# Minibinder substitutions against a bacterial cytosolic protein

Target, a bacterial cytosolic protein or possibly one domain of it: MTLVQYNQRYEEIIHADWPRNKKDKKLAELMTEMEQVYQIPMLRNEEWERENKRVIALYRKVSLSRSF

Starting binder, 89 residues: MSLKEKDKEAKRLVKEALKIAKKIVEKRKKEKGENSPLPFSPEEVKEILEEVAEEFKEKTGVSLSDLMKEFSFHEVLRLLERIKQIIDQ

This is the structural model for those sequences.
Amino acid sequence: MTLVQYNQRYEEIIHADWPRNKKDKKLAELMTEMEQVYQIPMLRNEEWERENKRVIALYRKVSLSRSF
Amino acid sequence: MSLKEKDKEAKRLVKEALKIAKKIVEKRKKEKGENSPLPFSPEEVKEILEEVAEEFKEKTGVSLSDLMKEFSFHEVLRLLERIKQIIDQ
Repeated sequence: MTLVQYNQRYEEIIHADWPRNKKDKKLAELMTEMEQVYQIPMLRNEEWERENKRVIALYRKVSLSRSF
Repeated sequence: MSLKEKDKEAKRLVKEALKIAKKIVEKRKKEKGENSPLPFSPEEVKEILEEVAEEFKEKTGVSLSDLMKEFSFHEVLRLLERIKQIIDQ
């Protein structure tokens, strides 16, 4: 799945007519998939983030949307 | 040890912490009243988190709070949210 496709999936989840808890679950599943596909580091890694700015930007957006 | 290898170990350690959290929460639900739908009180949540931290240190030799200091901000939030989901199930 491409980064564009992940972003589309994010937008579909956000705009779905679903209760908050279902949206949070779907967003968590999206984060898990991105972590595996892009090998997103758990530890602070500024070099990786500089090399993967688009990936980390979407990942952060997904993460912050779950706080609602 | 390379940053990649440290990161892989950190991911393994987080999985272990989540397993410990699940075990402790299940134990406490059974003790609380098997079929009670009531959530844990804030004091009970604190006790669960302390017990998780103690067992994690005992089993792995690593302090969970010290490990989390090395995480990116979003991964700290991710772990806390996963633990909250376990507690609230």

The site on the target combines helices and loops. The helices supply Asp24, Ala28, Met31, Thr32 and Glu35, along with Ile56, Tyr59, Arg60, Ser63 and Leu64. The loops supply Gln39 through Asn45 and Arg66 through Phe68. All structures and binding effects here come from computation rather than experiment.

Each step is compared with the parent, the best design so far. The first parent is the starting binder, which has no reliable modelled position on the target.

## Helix 4 and its approach from helix 3

Step 1. Predicted annotation for Glu81 to Lys, in binder helix 4: affinity-reducing. The substitution reverses a charge, but neither parent nor variant docks convincingly, so no contact can explain the loss. Glu81 stays.

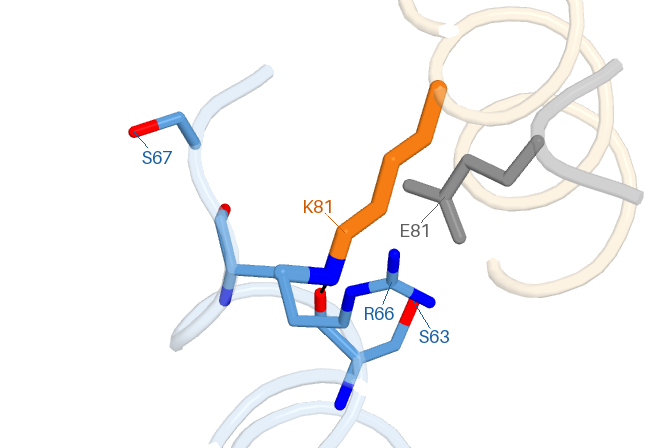
Glu81 to Lys, with the old side chain in gray, the new one in orange, and target Ser63, Arg66 and Ser67 in blue. Each close-up shows one of several predicted models, with close polar atoms joined by dashes; the discussion ignores those that don't recur across predictions.

Step 2. The modelled interaction made by the Ser72 to Met variant loses strength against the parent. A small polar side chain in the binder loop before helix 4 becomes long and hydrophobic. Placement remains uncertain, leaving the cause unknown, and Ser72 is kept.

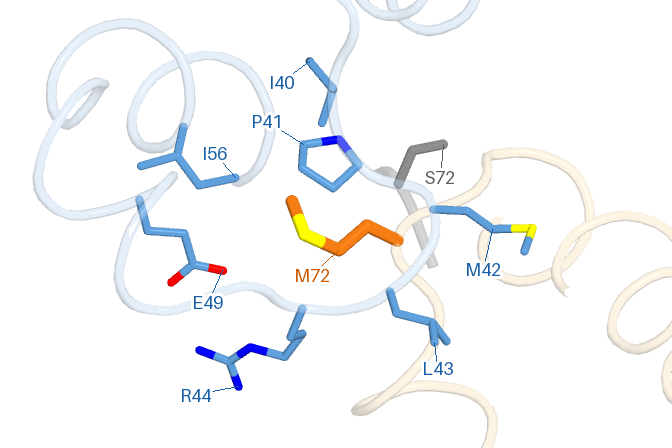
Ser72 to Met, with the old binder overlaid on the new pose, near target Ile40 through Arg44.

Step 3. Glu81 to Leu appears to impair predicted binding to the target. Trading this helix 4 acid for a hydrophobic side chain yields no trustworthy complex to interpret. The parent is unchanged.

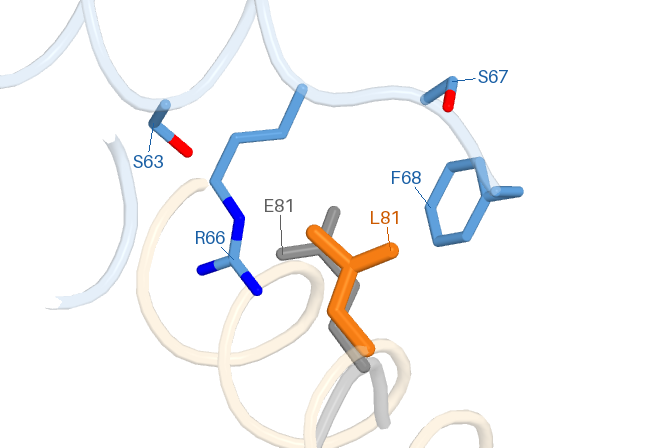
Glu81 to Leu, shown with target Ser63, Arg66, Ser67 and Phe68.

Step 4. Computed annotation for Glu70 to Ser, in binder helix 3: affinity-reducing. The side chain shortens and loses its charge, but with the docking unresolved there are no contacts to compare. Glu70 stays.

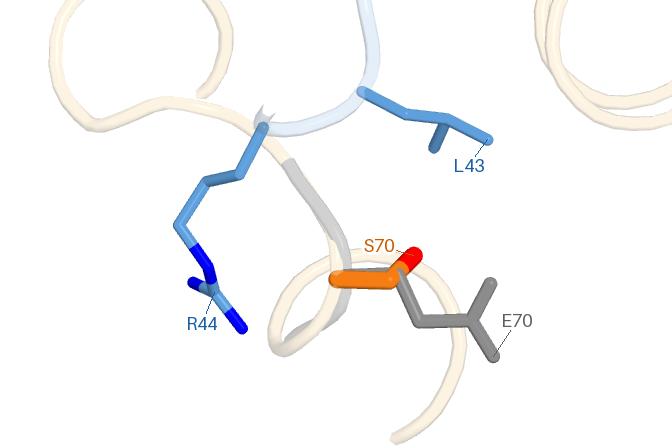
Glu70 to Ser, shown with target Leu43 and Arg44.

Step 5. The variant combining Ala10 to Val in binder helix 1 with Glu81 to Tyr in helix 4 makes an interaction that is predicted to lose strength against the parent. Both side chains grow, and the binder still has no dependable placement. The loss cannot be assigned to either substitution, and both are dropped.

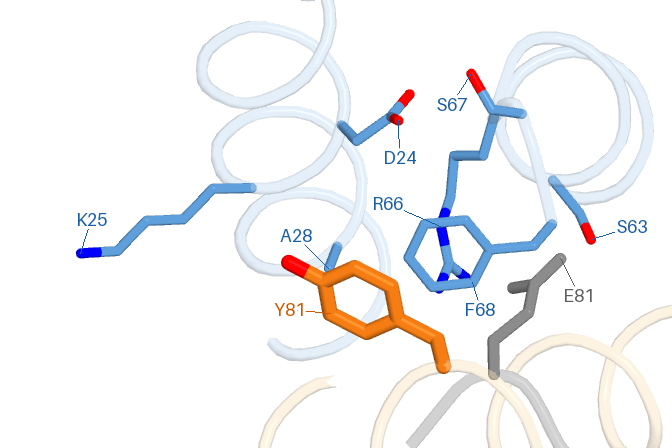
Glu81 to Tyr, with target residues including Asp24, Ala28, Arg66 and Phe68.

## Around target Met42

Step 6. Phe71 to Met, in the binder loop before helix 4, appears to improve predicted binding. The previously unplaced binder now takes a well-defined position, with Met71 resting against target Met42. Both the old and new side chains are hydrophobic, so the likely difference is shape: a flexible chain may fit where a rigid ring does not. Met71 is carried forward.

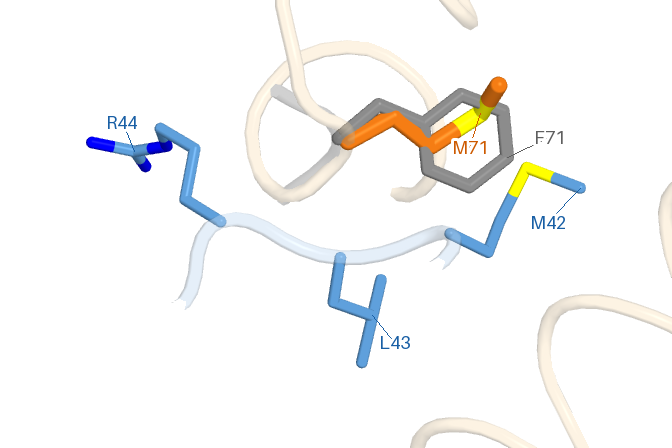
Phe71 to Met, shown with target Met42, Leu43 and Arg44.

Step 7. Predicted annotation for Ala10 to Ser, in binder helix 1: affinity-reducing. Both residues lie against target Met42 and Leu43, but serine brings a hydroxyl to this nonpolar patch, where shedding its water is probably costly. Elsewhere, binder His74 loses its packing against target Ser63. Ala10 stays.

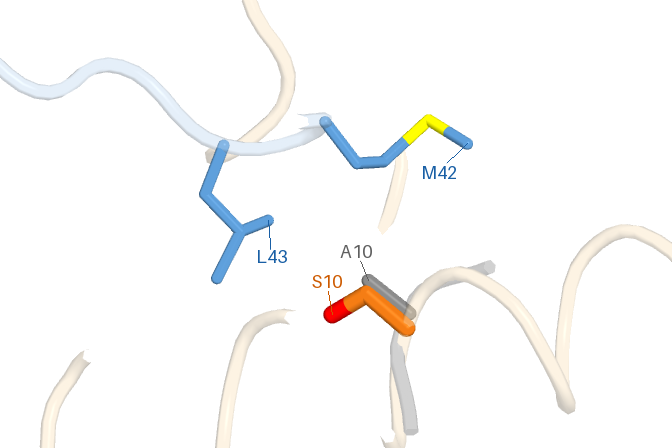
Ala10 to Ser, shown with target Met42 and Leu43.

Step 8. The modelled interaction made by the Glu75 to Trp variant keeps roughly the strength of the parent. In binder helix 4, Glu75 contacts target Met42 and hydrogen-bonds to Tyr59, but sits near the like charge of Glu35. Tryptophan lies against target Glu35 and Met42 and bonds to the Pro41 backbone, while binder Arg82 gains a salt bridge to Glu35. The lost Tyr59 bond or the ring's bulk may offset these gains. Tryptophan is not adopted.

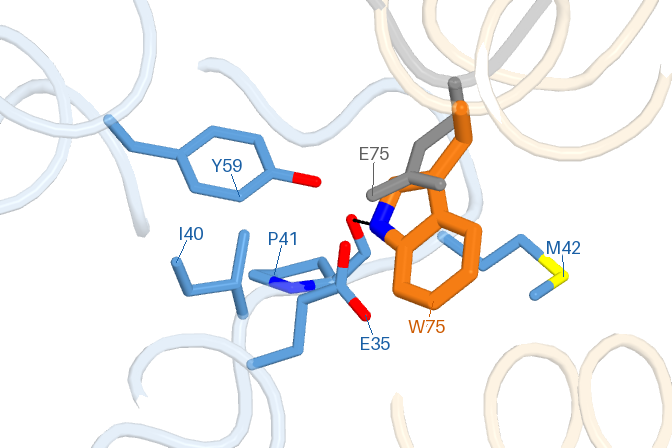
Glu75 to Trp, shown with target Glu35, Ile40, Pro41, Met42 and Tyr59.

Step 9. Met71 to Gln appears to impair predicted binding severely. The parent's contact with target Met42 gives way to a complex that can no longer be modelled with confidence. Glutamine is about as long as methionine but ends in a polar amide. Together with step 6, this suggests that the loop position needs both flexibility and hydrophobicity. Met71 stays.

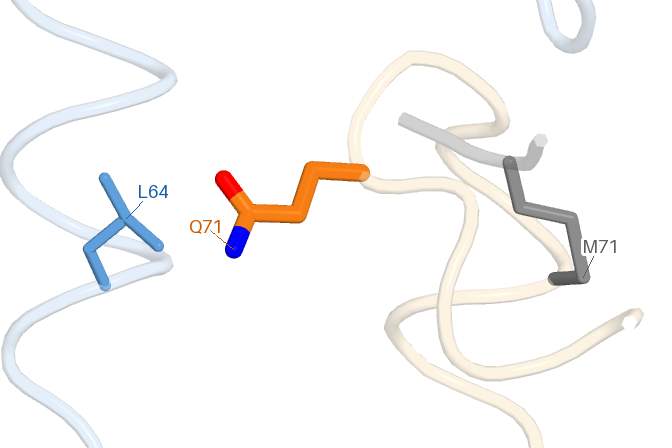
Met71 to Gln, with the old binder overlaid on the new pose and target Leu64 drawn.

## Helix 4 against the target helices

Step 10. Computed annotation for His74 to Leu, in binder helix 4: strongly affinity-enhancing. Histidine contacts target Arg60, Ser63 and Leu64 and hydrogen-bonds to Ser63. Leucine gives up that bond and settles against Tyr59 and Arg60, while binder Ser72 gains packing against target Arg44. The tyrosine ring and the hydrocarbon stem of Arg60 plausibly suit a nonpolar partner better than a polar imidazole. Leu74 joins the parent.

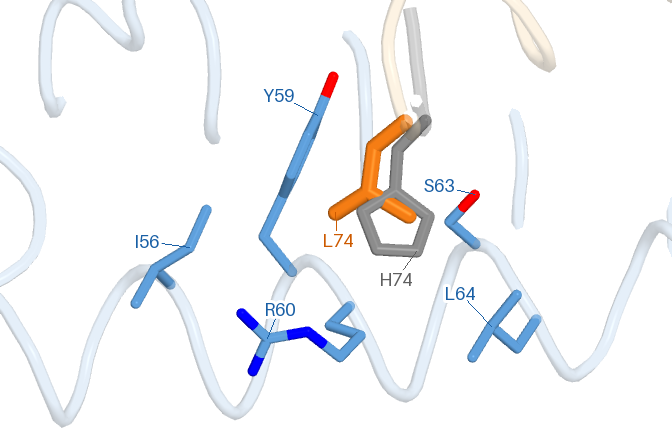
His74 to Leu, shown with target Ile56, Tyr59, Arg60, Ser63 and Leu64.

Step 11. The interaction made by the Glu75 to Arg variant is predicted to gain strength over the parent. A salt bridge replaces the repulsion with target Glu35, and contact with Met42 persists. The hydrogen bond to target Tyr59 is exchanged for bonds to the Ile40 and Pro41 backbone, although the backbone of binder Met71 loses its bond to target Arg44.

Tryptophan also removes the acid, with no net benefit in an earlier parent. The gain therefore probably comes from pairing with Glu35 directly from this position while also gripping the target loop. Arg75 is carried forward.

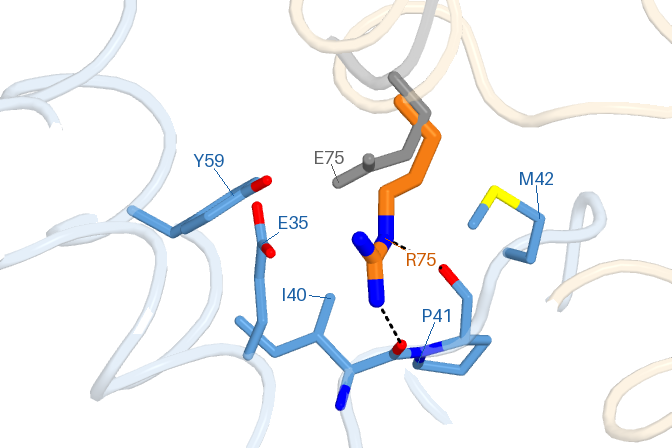
Glu75 to Arg, shown with target Glu35, Ile40, Pro41, Met42 and Tyr59.

Step 12. Arg78 to Pro, in binder helix 4, appears to impair modelled binding. Arginine contacts target Met31, hydrogen-bonds to Thr32 and the Ala28 backbone, and forms a salt bridge with Glu35, despite the nearby positive charge of Arg66. Proline only grazes Met31 and Tyr59. Binder Arg75 gains contact with target Tyr59 but loses its bond to Pro41, and binder Leu80 leaves target Phe68. Proline likely fills too little space and, lacking a backbone NH, may distort the helix. Arg78 stays.

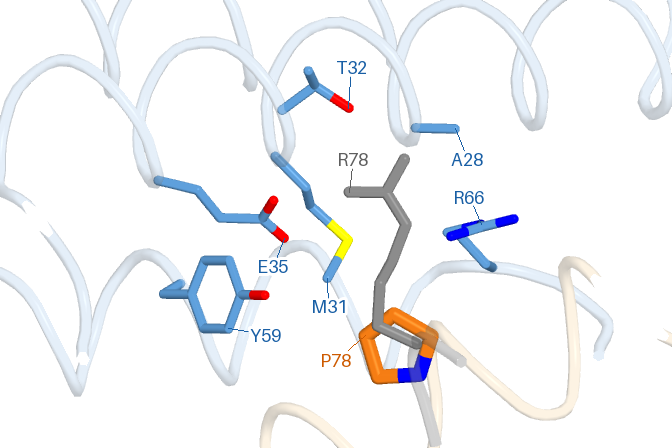
Arg78 to Pro, shown with target Ala28, Met31, Thr32, Glu35, Tyr59 and Arg66.

## Helix 1 beside target Leu43

Step 13. Predicted annotation for Lys6 to Tyr, in binder helix 1: affinity-neutral. Lysine and tyrosine each just brush target Leu43, so the ring seems to find little extra surface to cover. Lys6 is kept.

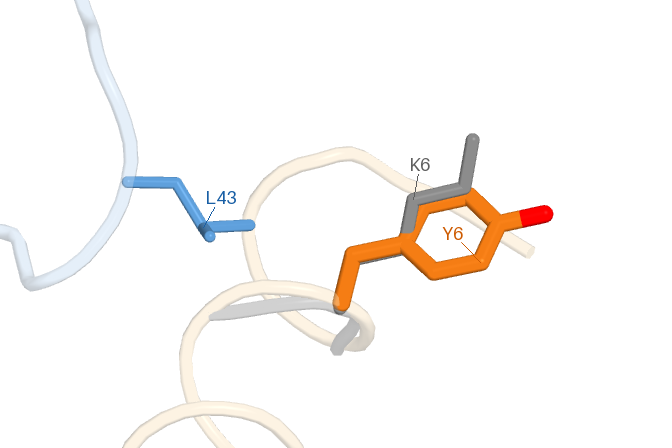
Lys6 to Tyr, shown with target Leu43.

Step 14. The computed interaction made by the Leu3 to Ser variant keeps about the strength of the parent. Near the start of binder helix 1, leucine makes glancing contact with target Leu43 and Asn45, and serine with Asn45 alone. There is apparently little to lose at this edge. The parent retains Leu3.

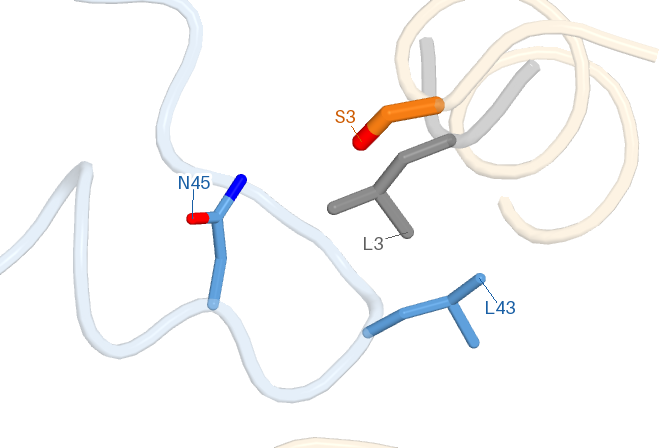
Leu3 to Ser, shown with target Leu43 and Asn45.

Step 15. Lys6 to His appears to have essentially no effect on predicted binding. Histidine meets target Leu43 more fully than lysine does, yet the closer contact brings no evident advantage. With lysine, tyrosine and histidine faring alike, this position probably contributes little. Lys6 stays.

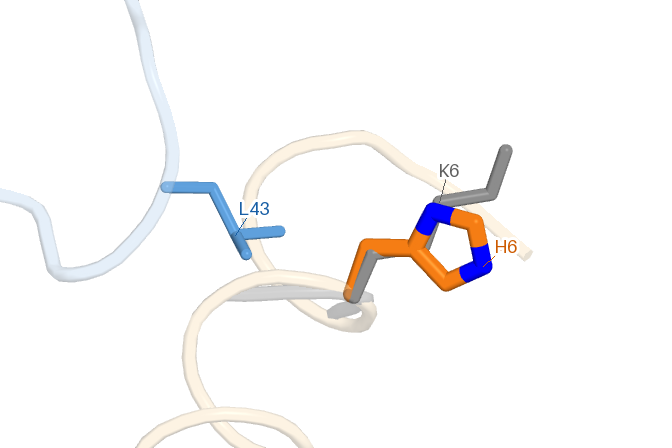
Lys6 to His, shown with target Leu43.

## Around target Arg66 and Phe68

Step 16. Computed annotation for Arg78 to Phe, in binder helix 4: affinity-neutral. Arginine's hydrogen bonds and salt bridge disappear, as does its repulsion with target Arg66. The ring instead lies against target Ala28, Met31, Glu35 and Arg66, and binder Leu80 loses contact with target Phe68. Broad packing, which proline does not supply, seems able to stand in for the polar contacts. Arg78 remains in the parent.

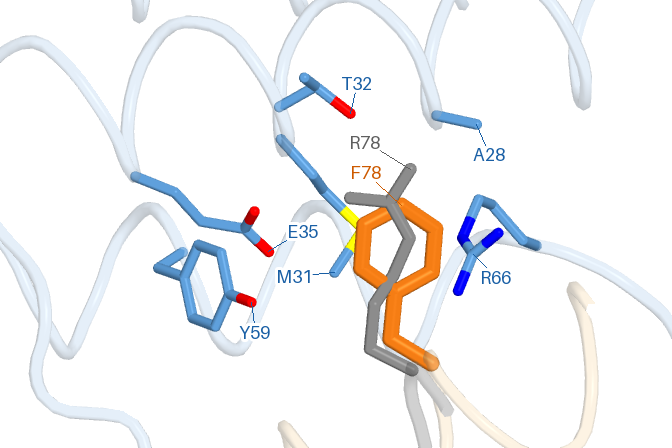
Arg78 to Phe, shown with target Ala28, Met31, Thr32, Glu35, Tyr59 and Arg66.

Step 17. The variant combining Val52 to Ile in binder helix 2 with Glu81 to Leu in helix 4 makes an interaction that is predicted to gain strength over the parent. Neither residue at position 52 has a lasting contact with the target. Glu81 forms a salt bridge with target Arg66 and touches Phe68, whereas leucine packs against both. Binder Gln85 gains a hydrogen bond to target Asp24, and binder Leu80 loses its contact with Phe68.

Leucine may suit the ring of Phe68 and the stem of Arg66, and isoleucine may adjust the binder's own packing. Neither can take the credit separately. Glu81 to Leu alone is unfavorable in step 3, so any benefit from it presumably depends on an established interface or on Ile52. Both substitutions are kept.

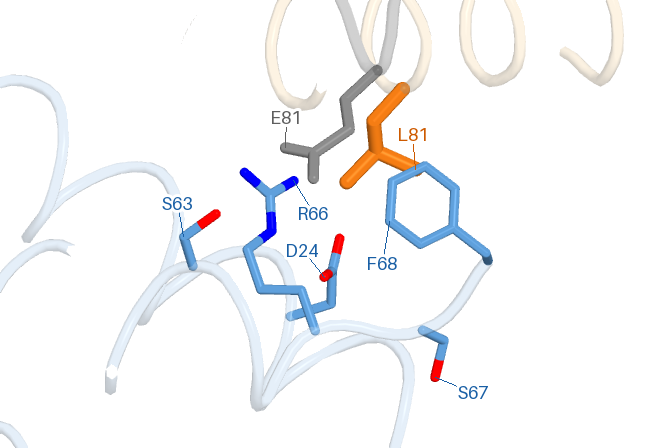
Glu81 to Leu, shown with target Asp24, Ser63, Arg66, Ser67 and Phe68.

## The whole interface

The best design overall carries Val52 to Ile, Phe71 to Met, His74 to Leu, Glu75 to Arg and Glu81 to Leu. Its predicted binding ranks far above that of the start, and its interface is modelled with confidence.

Its sequence: MSLKEKDKEAKRLVKEALKIAKKIVEKRKKEKGENSPLPFSPEEVKEILEEIAEEFKEKTGVSLSDLMKEMSFLRVLRLLLRIKQIIDQ

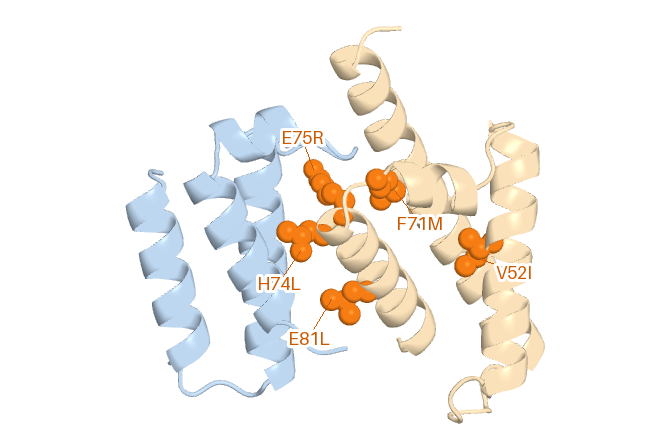
The final complex, with the target in pale blue, the binder in pale orange, and side chains that differ from the start as orange spheres.

The predictions favor a binder that surrounds target Met42 with nonpolar side chains: a flexible methionine at position 71, supported by Ala10 and Val14. Hydrogen bonds secure the backbone of the same target loop. Binder Asp7 bonds to Met42 and Leu43, binder Lys11 to Ile40, and the backbones of binder Glu70 and Ser72 to Arg44 and Met42, respectively.

Along helix 4, they favor leucine at 74 against target Tyr59 and Arg60, and arginine at 75 to pair with target Glu35. Position 78 suits a large side chain that reaches target Met31, with arginine and phenylalanine about equal. Binder Leu77 and Leu81 cover target Phe68, although Leu81 is supported only alongside Ile52 in an already docked binder. Positions 3 and 6 tolerate the changes tried.

The predictions argue against glutamine or phenylalanine at 71, serine at 10, histidine at 74 and proline at 78, and they prefer arginine to an acid facing target Glu35. Serine at 70, methionine at 72 and lysine at 81 are also disfavored, though only tested in a binder whose placement is uncertain.